The target was a stress-response A/B barrel domain-containing protein from Gammaproteobacteria.

Target sequence (residues cited without a prefix): MFHMLSCFNLKSGVTINDFQKALAILDAHLKDINMLYSTGNIGRRKRYRIMDTDDERSHEYFFVMTFSDLSQCDRSIEYVYSEEEPGYSIHRAVWTKVDNPIFICWEDI

Starting antibody Fv (heavy chain H:, light chain L:, each numbered sequentially): VH: EVQLVESGGGLVQPGGSLRLSCAASGFKLTHFYMHWVRQAPGKGLEWVASIDDLINLKSYADSVKGRFTISADTSKNTAYLQMNSLRAEDTAVYYCARAEFIPRGGRSPTLDNILGYWGQGTLVTVSS VL: DIQMTQSPSSLSASVGDRVTITCRASQSIGNSLAWYQQKPGKAPKLLIYSASSLQSGVPSRFSGSRSGTDFTLTISSLQPEDFATYYCQQTYYSRVTFGQGTKVEIK

The predicted pose of the binder on its target:
Amino acid sequence: MFHMLSCFNLKSGVTINDFQKALAILDAHLKDINMLYSTGNIGRRKRYRIMDTDDERSHEYFFVMTFSDLSQCDRSIEYVYSEEEPGYSIHRAVWTKVDNPIFICWEDI
Amino acid sequence: EVQLVESGGGLVQPGGSLRLSCAASGFKLTHFYMHWVRQAPGKGLEWVASIDDLINLKSYADSVKGRFTISADTSKNTAYLQMNSLRAEDTAVYYCARAEFIPRGGRSPTLDNILGYWGQGTLVTVSS
Amino acid sequence: DIQMTQSPSSLSASVGDRVTITCRASQSIGNSLAWYQQKPGKAPKLLIYSASSLQSGVPSRFSGSRSGTDFTLTISSLQPEDFATYYCQQTYYSRVTFGQGTKVEIK
């Protein structure tokens, strides 16, 4: 499977509940058209002892989207950035709520 | 072609009000973050306000919060800045700007704050 | 809010000179920095985004780099049309902040 970790902070005036609602709509839409396998739970960063070694990032929230393979991820990305509705607005409603997200991808060995 | 045309500047007395318009063409207003940035004579750039009309999210600089209101009318593809209780320090050229559109497949929401397109500006003078 | 400290406030240079302008963020912003050029009576023009990515139509003599929270705009060989004021801007938070500007003048 192919995975995408999203790391983000919320814009001023946006709650994590607002983000979760928008994310749920995106998740449901992409699953309905076979462009997403799953969306994991949102986590909040905890500075766990010396194991949290990244002193550059200040992102408070994290979650993972999983795609069945790289091809599904490519189709999903092409769709959500294509300006084709409803995917463009549903996707943008999620990401316009955050400041400076970072995305880290990997595939299963 | 992306174009932004500001209008509504002029001379106004302290305590007065003025509404600026930013007429957009070549793109849908709801697809991009829109910003107002001002520049006092001989001074640097100062961010004033932003709107994402898709989610009705608005933000303001502390210097204008409570006095200025940013808004948009999607039917006219136009953003507005309502300026109330104007002060001498609000004298500036006011620019509207649109966020840069990132290349396909590499888009990051941080490009919402990169000001790739600017209007020509409209002068607001607050003077007795 | 993130403060952007730009240096120098002004400089004088000759055509052909290498010009370096620096900008420091008050906290980590990754590569989330843009550079703008502004000529008198004109709107600012985007030169560089994401610290080092050159905007379309901008001459290759312009370059940007990052070291930690320090960012540099370099003009490798100054041209007559490059005499302008330059601004850095953090793009990390939607509460946008600019450096105070650097005026590049002819010597």

All structures and binding effects were predicted from computer-modeled interfaces, and none was measured.

## Mutant 1: H:Tyr33 and H:Asp52

The first mutant combined H:tyrosine 33 to leucine (CDR-H1) with H:aspartate 52 to glutamate (CDR-H2). In the starting design, which served as the initial reference, H:Tyr33 rested against target Lys11, while H:Asp52 formed a salt bridge with Arg92 and a hydrogen bond with Thr96. Modeling suggested that, upon these substitutions, the binder lost affinity for the target.

No reliable binding arrangement emerged. Glutamate's extra length may have misplaced the charge, but the two substitutions could not be judged separately.

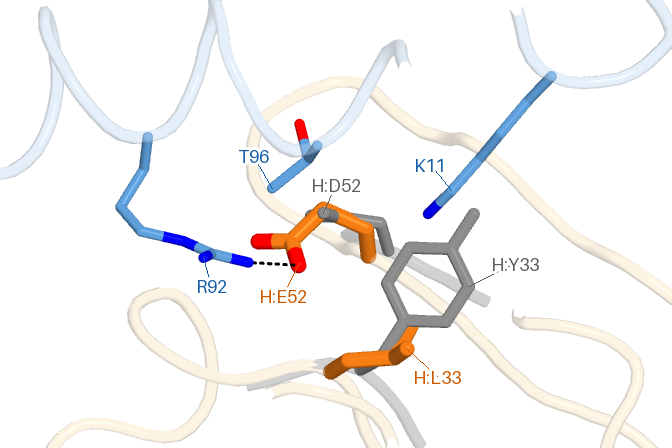
H:aspartate 52 to glutamate and H:tyrosine 33 to leucine, with old side chains in gray, new ones in orange, and target Lys11, Arg92 and Thr96 in blue. Throughout, dashed lines are the polar contacts of just the one model drawn; the discussion ignores those that don't recur across predictions.

## Mutant 2: H:Asp52 and H:Ser108

H:aspartate 52 to leucine was paired with H:serine 108 to leucine (CDR-H3). The aspartate engaged Arg92 and Thr96, whereas the serine only grazed Pro101. With both leucines in place, the binder was predicted to underperform the reference by a wide margin.

The complex could not be modeled with confidence. Leucine can supply neither of the aspartate's polar interactions, a plausible cause, although H:Leu108 may have contributed.

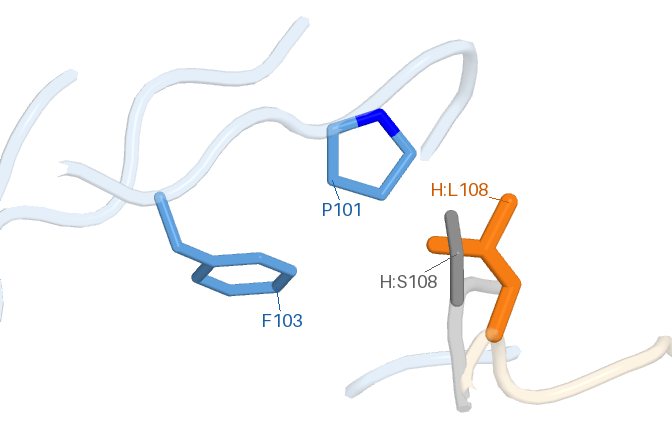
H:serine 108 to leucine, with target Pro101 and Phe103.

## Mutant 3: L:Ser94

The substitution L:serine 94 to isoleucine altered a CDR-L3 residue that lay against Lys11 and hydrogen-bonded to Asp99 through its backbone. Following this change, the complex was predicted to be much less stable.

The binder's placement became uncertain. A branched, hydrophobic side chain may have crowded these charged target loops or distorted the bonded backbone.

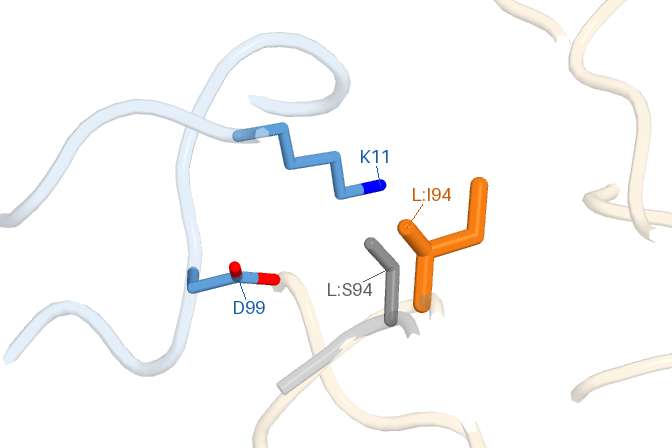
L:serine 94 to isoleucine, laid onto the earlier design's pose, with target Lys11 and Asp99.

## Mutant 4: H:Pro103

In CDR-H3, H:proline 103 to leucine replaced a residue that had no persistent contact with the target. With the reference as the baseline, the substitution greatly raised predicted affinity.

The leucine made no consistent contact in this model either. However, nearby H:Phe101 gained packing against His91 and Trp95, while H:Thr110 lost its contact with Asn100. Removing proline's backbone constraint probably allowed the loop to settle differently and bring the phenylalanine against the target helix. This mutant became the reference.

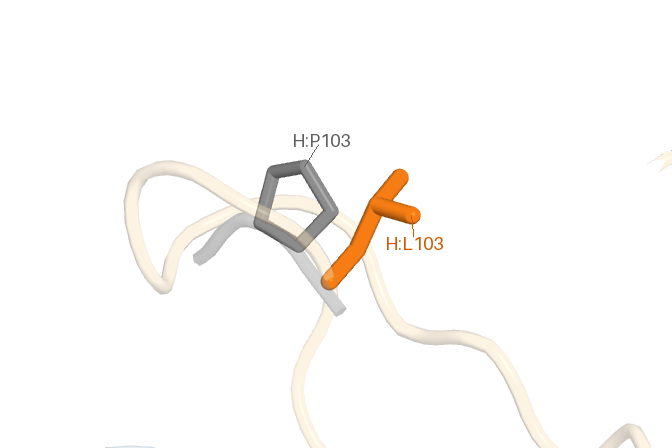
H:proline 103 to leucine, with no target residue near enough to be drawn.

## Mutant 5: H:Tyr33 and H:Lys58

H:tyrosine 33 to glutamate was combined with H:lysine 58 to isoleucine (CDR-H2). In the reference, the tyrosine only brushed Lys11 and Arg92, and the lysine had no regular target contact. Once the pair was introduced, the Fv became a much tighter binder by prediction.

H:Glu33 formed a salt bridge with Lys11, whereas H:Ile58 stayed out of contact. H:Phe32 also came to rest against Glu83, and a salt bridge between L:Arg66 and Glu56 was lost. Pairing an acid with Lys11 was the most evident explanation, but neither substitution was tested alone. Both were carried into the new reference.

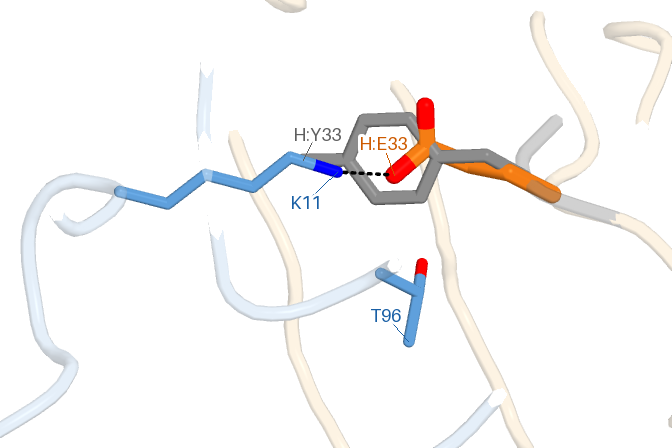
H:tyrosine 33 to glutamate, with target Lys11 and Thr96.

## Mutant 6: L:Tyr93

L:tyrosine 93 to serine removed a CDR-L3 ring that leaned on Asp99. The substitution rendered the binder neither appreciably more nor less potent at binding in the model.

Serine scarcely reached Asp99, suggesting that the ring's contact had contributed little. The reference kept its tyrosine.

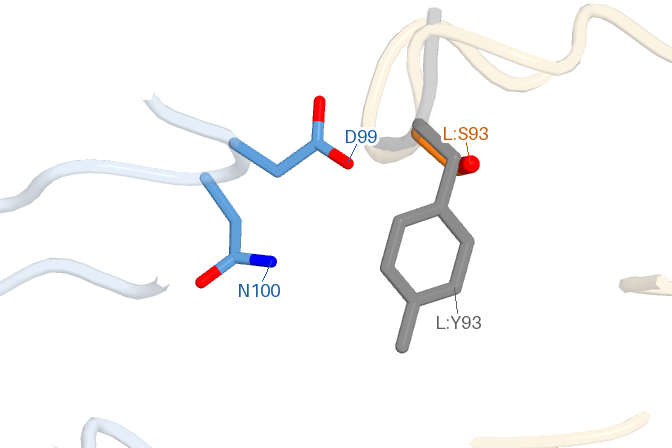
L:tyrosine 93 to serine, with target Asp99 and Asn100.

## Mutant 7: H:Glu100

H:glutamate 100 to arginine reversed the charge of a CDR-H3 residue with no lasting target contact. Modeling suggested that, upon this reversal, the binder lost affinity.

The arginine likewise made no sustained contact, and the salt bridge between L:Arg66 and Glu56 reappeared. These contacts did not explain the loss. An effect on loop shape or on the charge facing this partly basic site was possible.

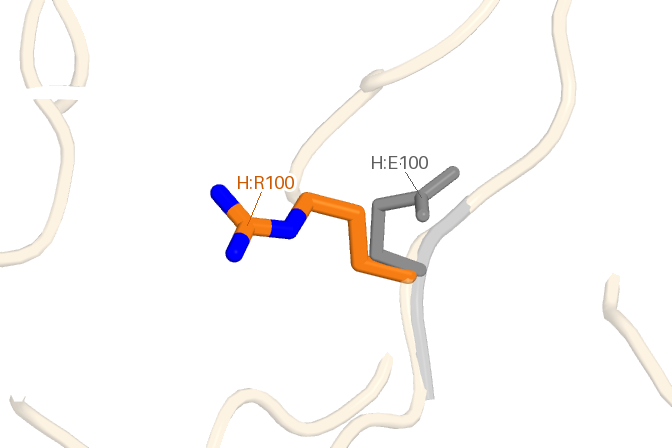
H:glutamate 100 to arginine, with no target residue within drawing range.

## Mutant 8: H:Phe32

H:phenylalanine 32 to tyrosine added a hydroxyl to the CDR-H1 ring that lay against Glu83. With tyrosine in place, the binder was predicted to roughly match the reference.

H:Tyr32 preserved the packing and added a hydrogen bond to Glu83. That bond may only have repaid the cost of displacing water from the polar groups, and the substitution was not kept.

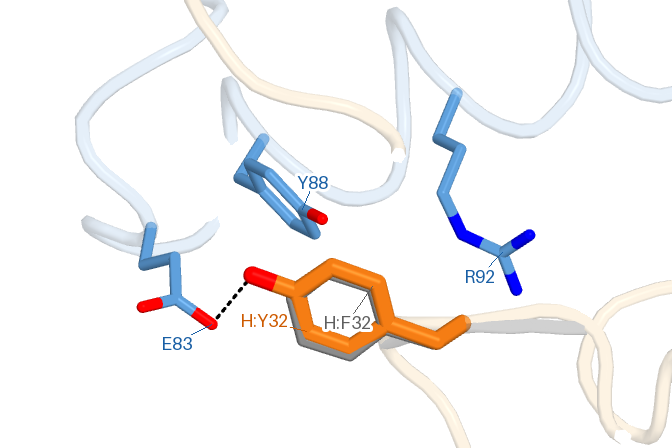
H:phenylalanine 32 to tyrosine, with target Glu83, Tyr88 and Arg92.

## Mutant 9: H:Ile55

H:isoleucine 55 to alanine shortened a CDR-H2 side chain that nestled against Ala93, Thr96 and Lys97 on a target helix. Following the substitution, the modeled complex was far less stable.

Alanine kept only marginal contact with Thr96 and Lys97. Packing was also lost between H:Phe32 and Glu83, H:Leu57 and Lys11, and H:Leu103 and Ile77, the last a contact present in the current reference. The spread of these losses suggested that isoleucine's hydrophobic bulk helped seat the whole heavy chain.

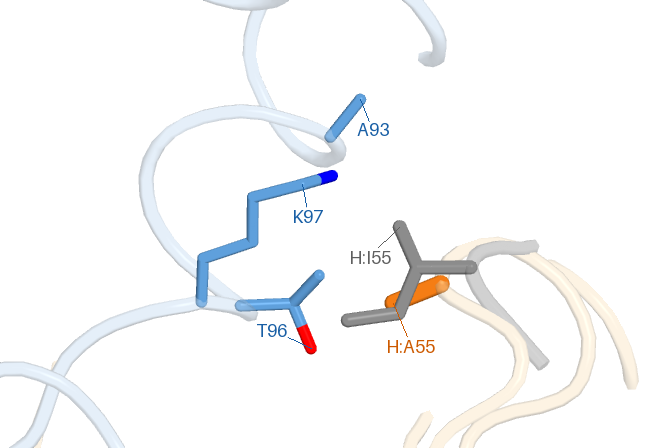
H:isoleucine 55 to alanine, with target Ala93, Thr96 and Lys97.

## Mutant 10: H:Asp52

H:aspartate 52 to proline changed only the residue that bonded to Arg92 and Thr96. Relative to the reference, it sharply lowered predicted affinity.

No dependable model of the complex was obtained. Proline removed the carboxylate and may also have bent CDR-H2. Together with the glutamate and leucine mutants, this result suggested that the site needed a short acidic side chain.

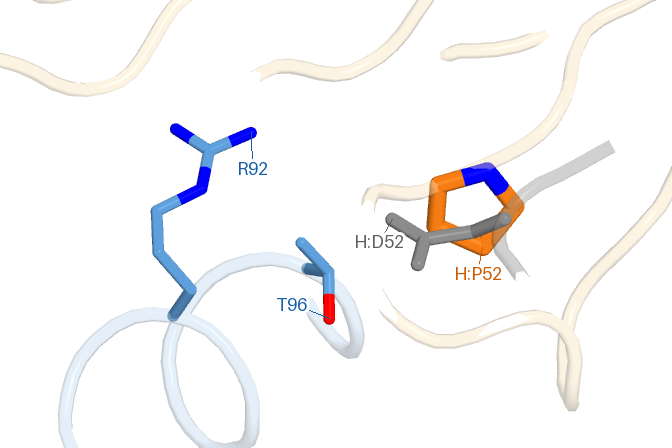
H:aspartate 52 to proline, with target Arg92 and Thr96.

## Mutant 11: L:Ser94

L:serine 94 to tryptophan enlarged the residue that touched Lys11 and made the backbone hydrogen bond to Asp99. Once tryptophan was introduced, the Fv was predicted to become a weaker binder.

L:Trp94 kept the backbone bond and lay against Ser12 and Asp99, but no longer against Lys11. Both replacements tried here were larger and more hydrophobic than serine, so a small polar residue appeared to fit best. Tryptophan's milder penalty may have reflected its lack of branching next to the backbone.

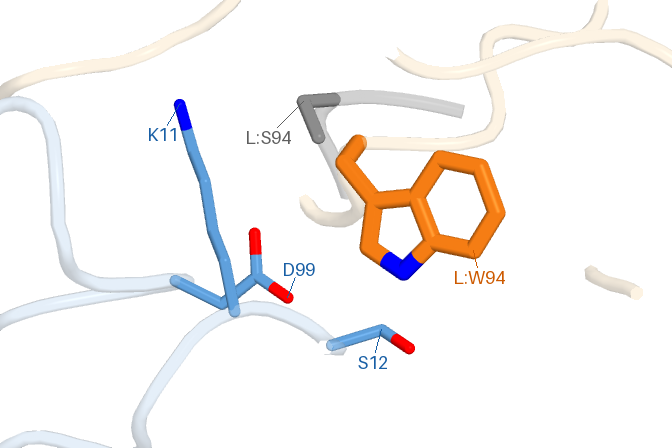
L:serine 94 to tryptophan, with target Lys11, Ser12 and Asp99.

## Mutant 12: L:Tyr92

L:tyrosine 92 to histidine exchanged the CDR-L3 ring that sat against Asn100. The substitution left the binder's predicted potency essentially unchanged.

Histidine maintained that contact and added a hydrogen bond to Asn100. The new bond may have offset the smaller ring surface, and the reference was retained.

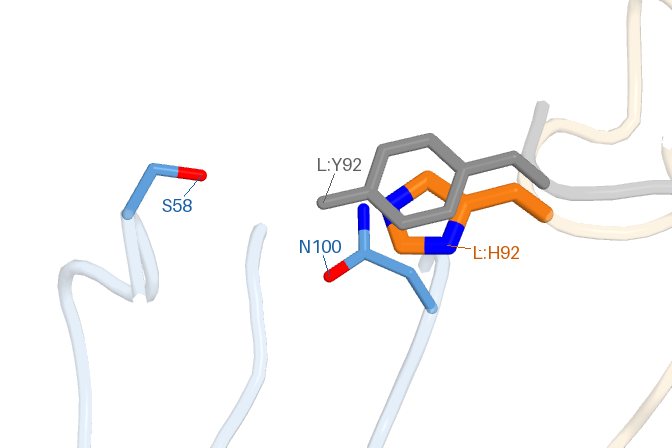
L:tyrosine 92 to histidine, with target Ser58 and Asn100.

## Mutant 13: H:Pro109

H:proline 109 to phenylalanine affected a CDR-H3 residue that had contacted Trp95, Pro101 and Phe103 in the starting design but had no stable contact in the reference. Modeling suggested that the binder retained about the same affinity.

H:Phe109 formed a backbone-to-backbone hydrogen bond with Phe103 on a target strand. Unlike proline, phenylalanine has an amide hydrogen to donate, but greater loop flexibility may have canceled any benefit. The substitution was not adopted.

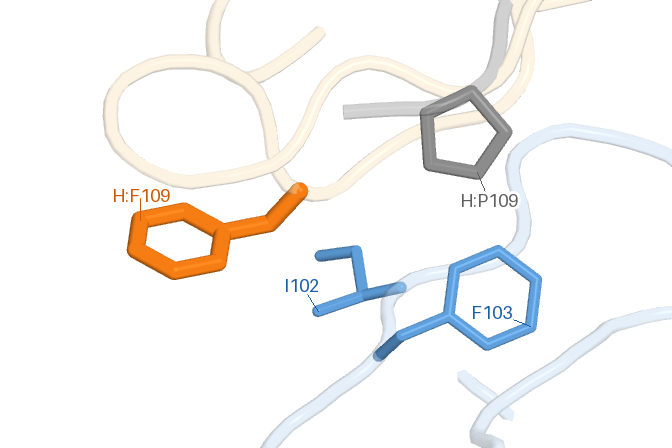
H:proline 109 to phenylalanine, with the old binder laid onto the new pose beside target Ile102 and Phe103.

## Mutant 14: H:Glu100 and H:Leu111

H:glutamate 100 to arginine was combined with H:leucine 111 to phenylalanine, both in CDR-H3. The glutamate made no regular contact, while the leucine covered the hydrophobic patch of Trp95, Pro101 and Phe103. With both changes in place, the binder was predicted to fall far short of the reference.

H:Arg100 remained out of contact, and H:Phe111 shifted to Tyr81 and Trp95. H:Pro109 met Phe103 and L:Arg66 paired with Glu56, but H:Phe32 lost Glu83 and H:Phe101 lost His91. Because the arginine alone had cost less, the phenylalanine probably added to the penalty, perhaps by fitting the patch poorly and displacing the loop.

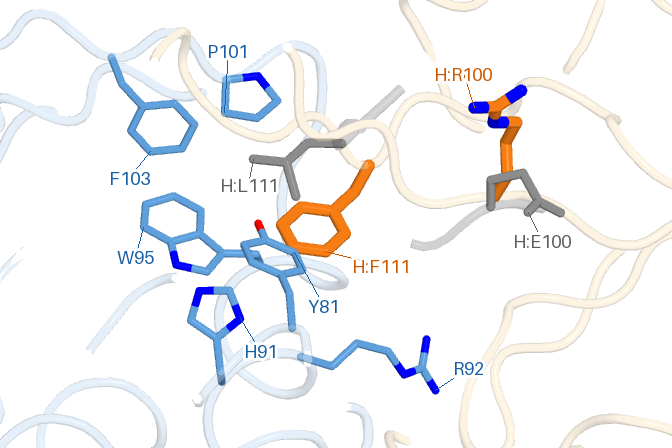
H:leucine 111 to phenylalanine and H:glutamate 100 to arginine, with target Tyr81, His91, Arg92, Trp95, Pro101 and Phe103.

## Mutant 15: H:Ile102

H:isoleucine 102 to valine trimmed a CDR-H3 side chain that just reached Tyr81. Following the substitution, the complex was predicted to be about equally stable.

Valine made the same glancing contact, so the missing carbon apparently mattered little. Isoleucine stayed in the reference.

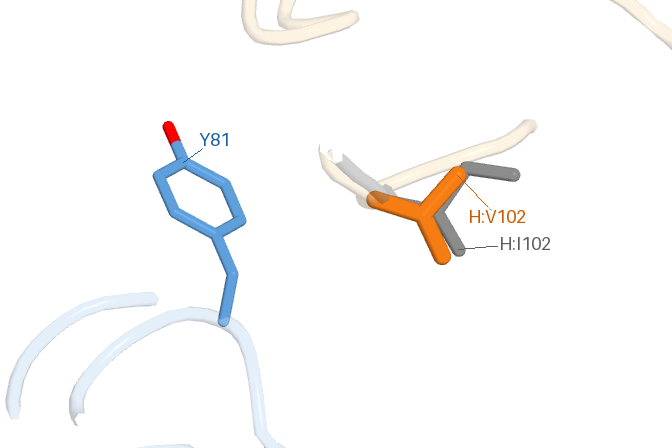
H:isoleucine 102 to valine, with target Tyr81.

## Mutant 16: H:Leu54 and H:Ile102

H:leucine 54 to phenylalanine (CDR-H2) accompanied H:isoleucine 102 to leucine. H:Leu54 fitted against Ser89, Arg92 and Ala93, and H:Ile102 skimmed Tyr81. With the reference as the baseline, the pair lowered predicted affinity.

H:Phe54 kept Ser89 and Ala93 but lost Arg92, while H:Leu102 moved against Glu83. The rigid ring may have followed the helix surface less well, though either substitution could have been responsible.

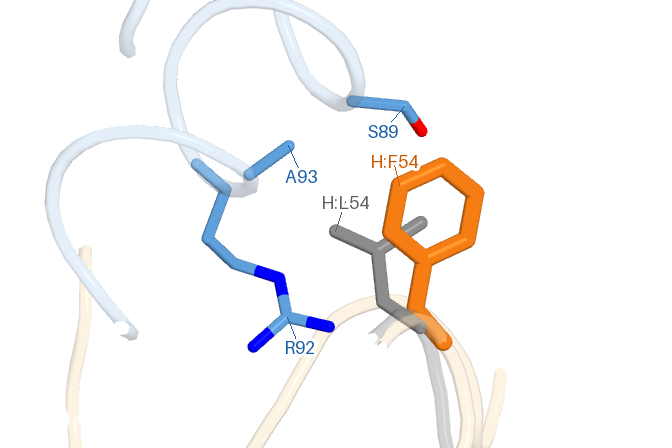
H:leucine 54 to phenylalanine, with target Ser89, Arg92 and Ala93.

## Final design and target preferences

Mutant 5 was the best design overall, carrying H:proline 103 to leucine, H:tyrosine 33 to glutamate and H:lysine 58 to isoleucine. Its interface was modeled with confidence, and its predicted binding far exceeded that of the starting design.

Final sequence: VH: EVQLVESGGGLVQPGGSLRLSCAASGFKLTHFEMHWVRQAPGKGLEWVASIDDLINLISYADSVKGRFTISADTSKNTAYLQMNSLRAEDTAVYYCARAEFILRGGRSPTLDNILGYWGQGTLVTVSS VL: DIQMTQSPSSLSASVGDRVTITCRASQSIGNSLAWYQQKPGKAPKLLIYSASSLQSGVPSRFSGSRSGTDFTLTISSLQPEDFATYYCQQTYYSRVTFGQGTKVEIK

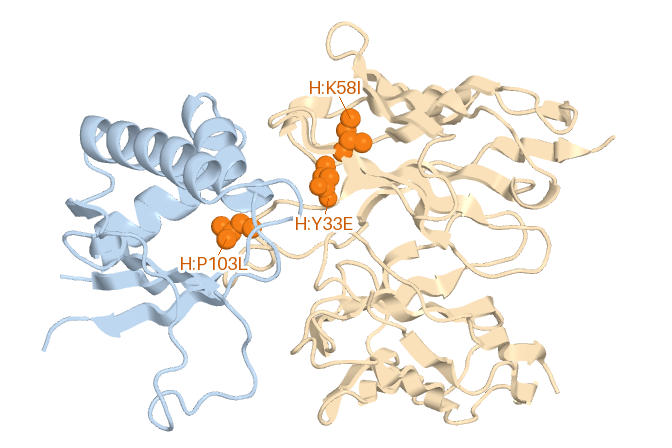
The whole final complex, with the target in pale blue, the binder in pale orange, and side chains that differ from the start as orange spheres.

The predictions favored acidic partners for the target's basic residues: H:Asp52 for Arg92 and, on the evidence of a paired substitution, H:Glu33 for Lys11. They also favored aliphatic side chains at H:Ile55 and probably H:Leu54 along the helix from Ser89 to Lys97, which H:Thr30 and H:His31 engaged through backbone hydrogen bonds. In CDR-H3, the preferred arrangement placed aromatic H:Phe101 against Tyr81, Tyr88, His91, Arg92 and Trp95, H:Leu103 against Ile77 and Tyr81, and H:Leu111 over Trp95, Pro101 and Phe103. Small, polar L:Ser94 suited the loops bearing Lys11 and Asp99.

The models disfavored replacing H:Asp52, truncating H:Ile55, enlarging L:Ser94, and having arginine at H:100 or proline at H:103. Phenylalanine at H:54 or H:111 was suspect, though seen only in combinations. Positions H:32, H:102, H:109, L:92 and L:93 tolerated the single substitutions tried, but added hydrogen bonds among them brought no predicted gain.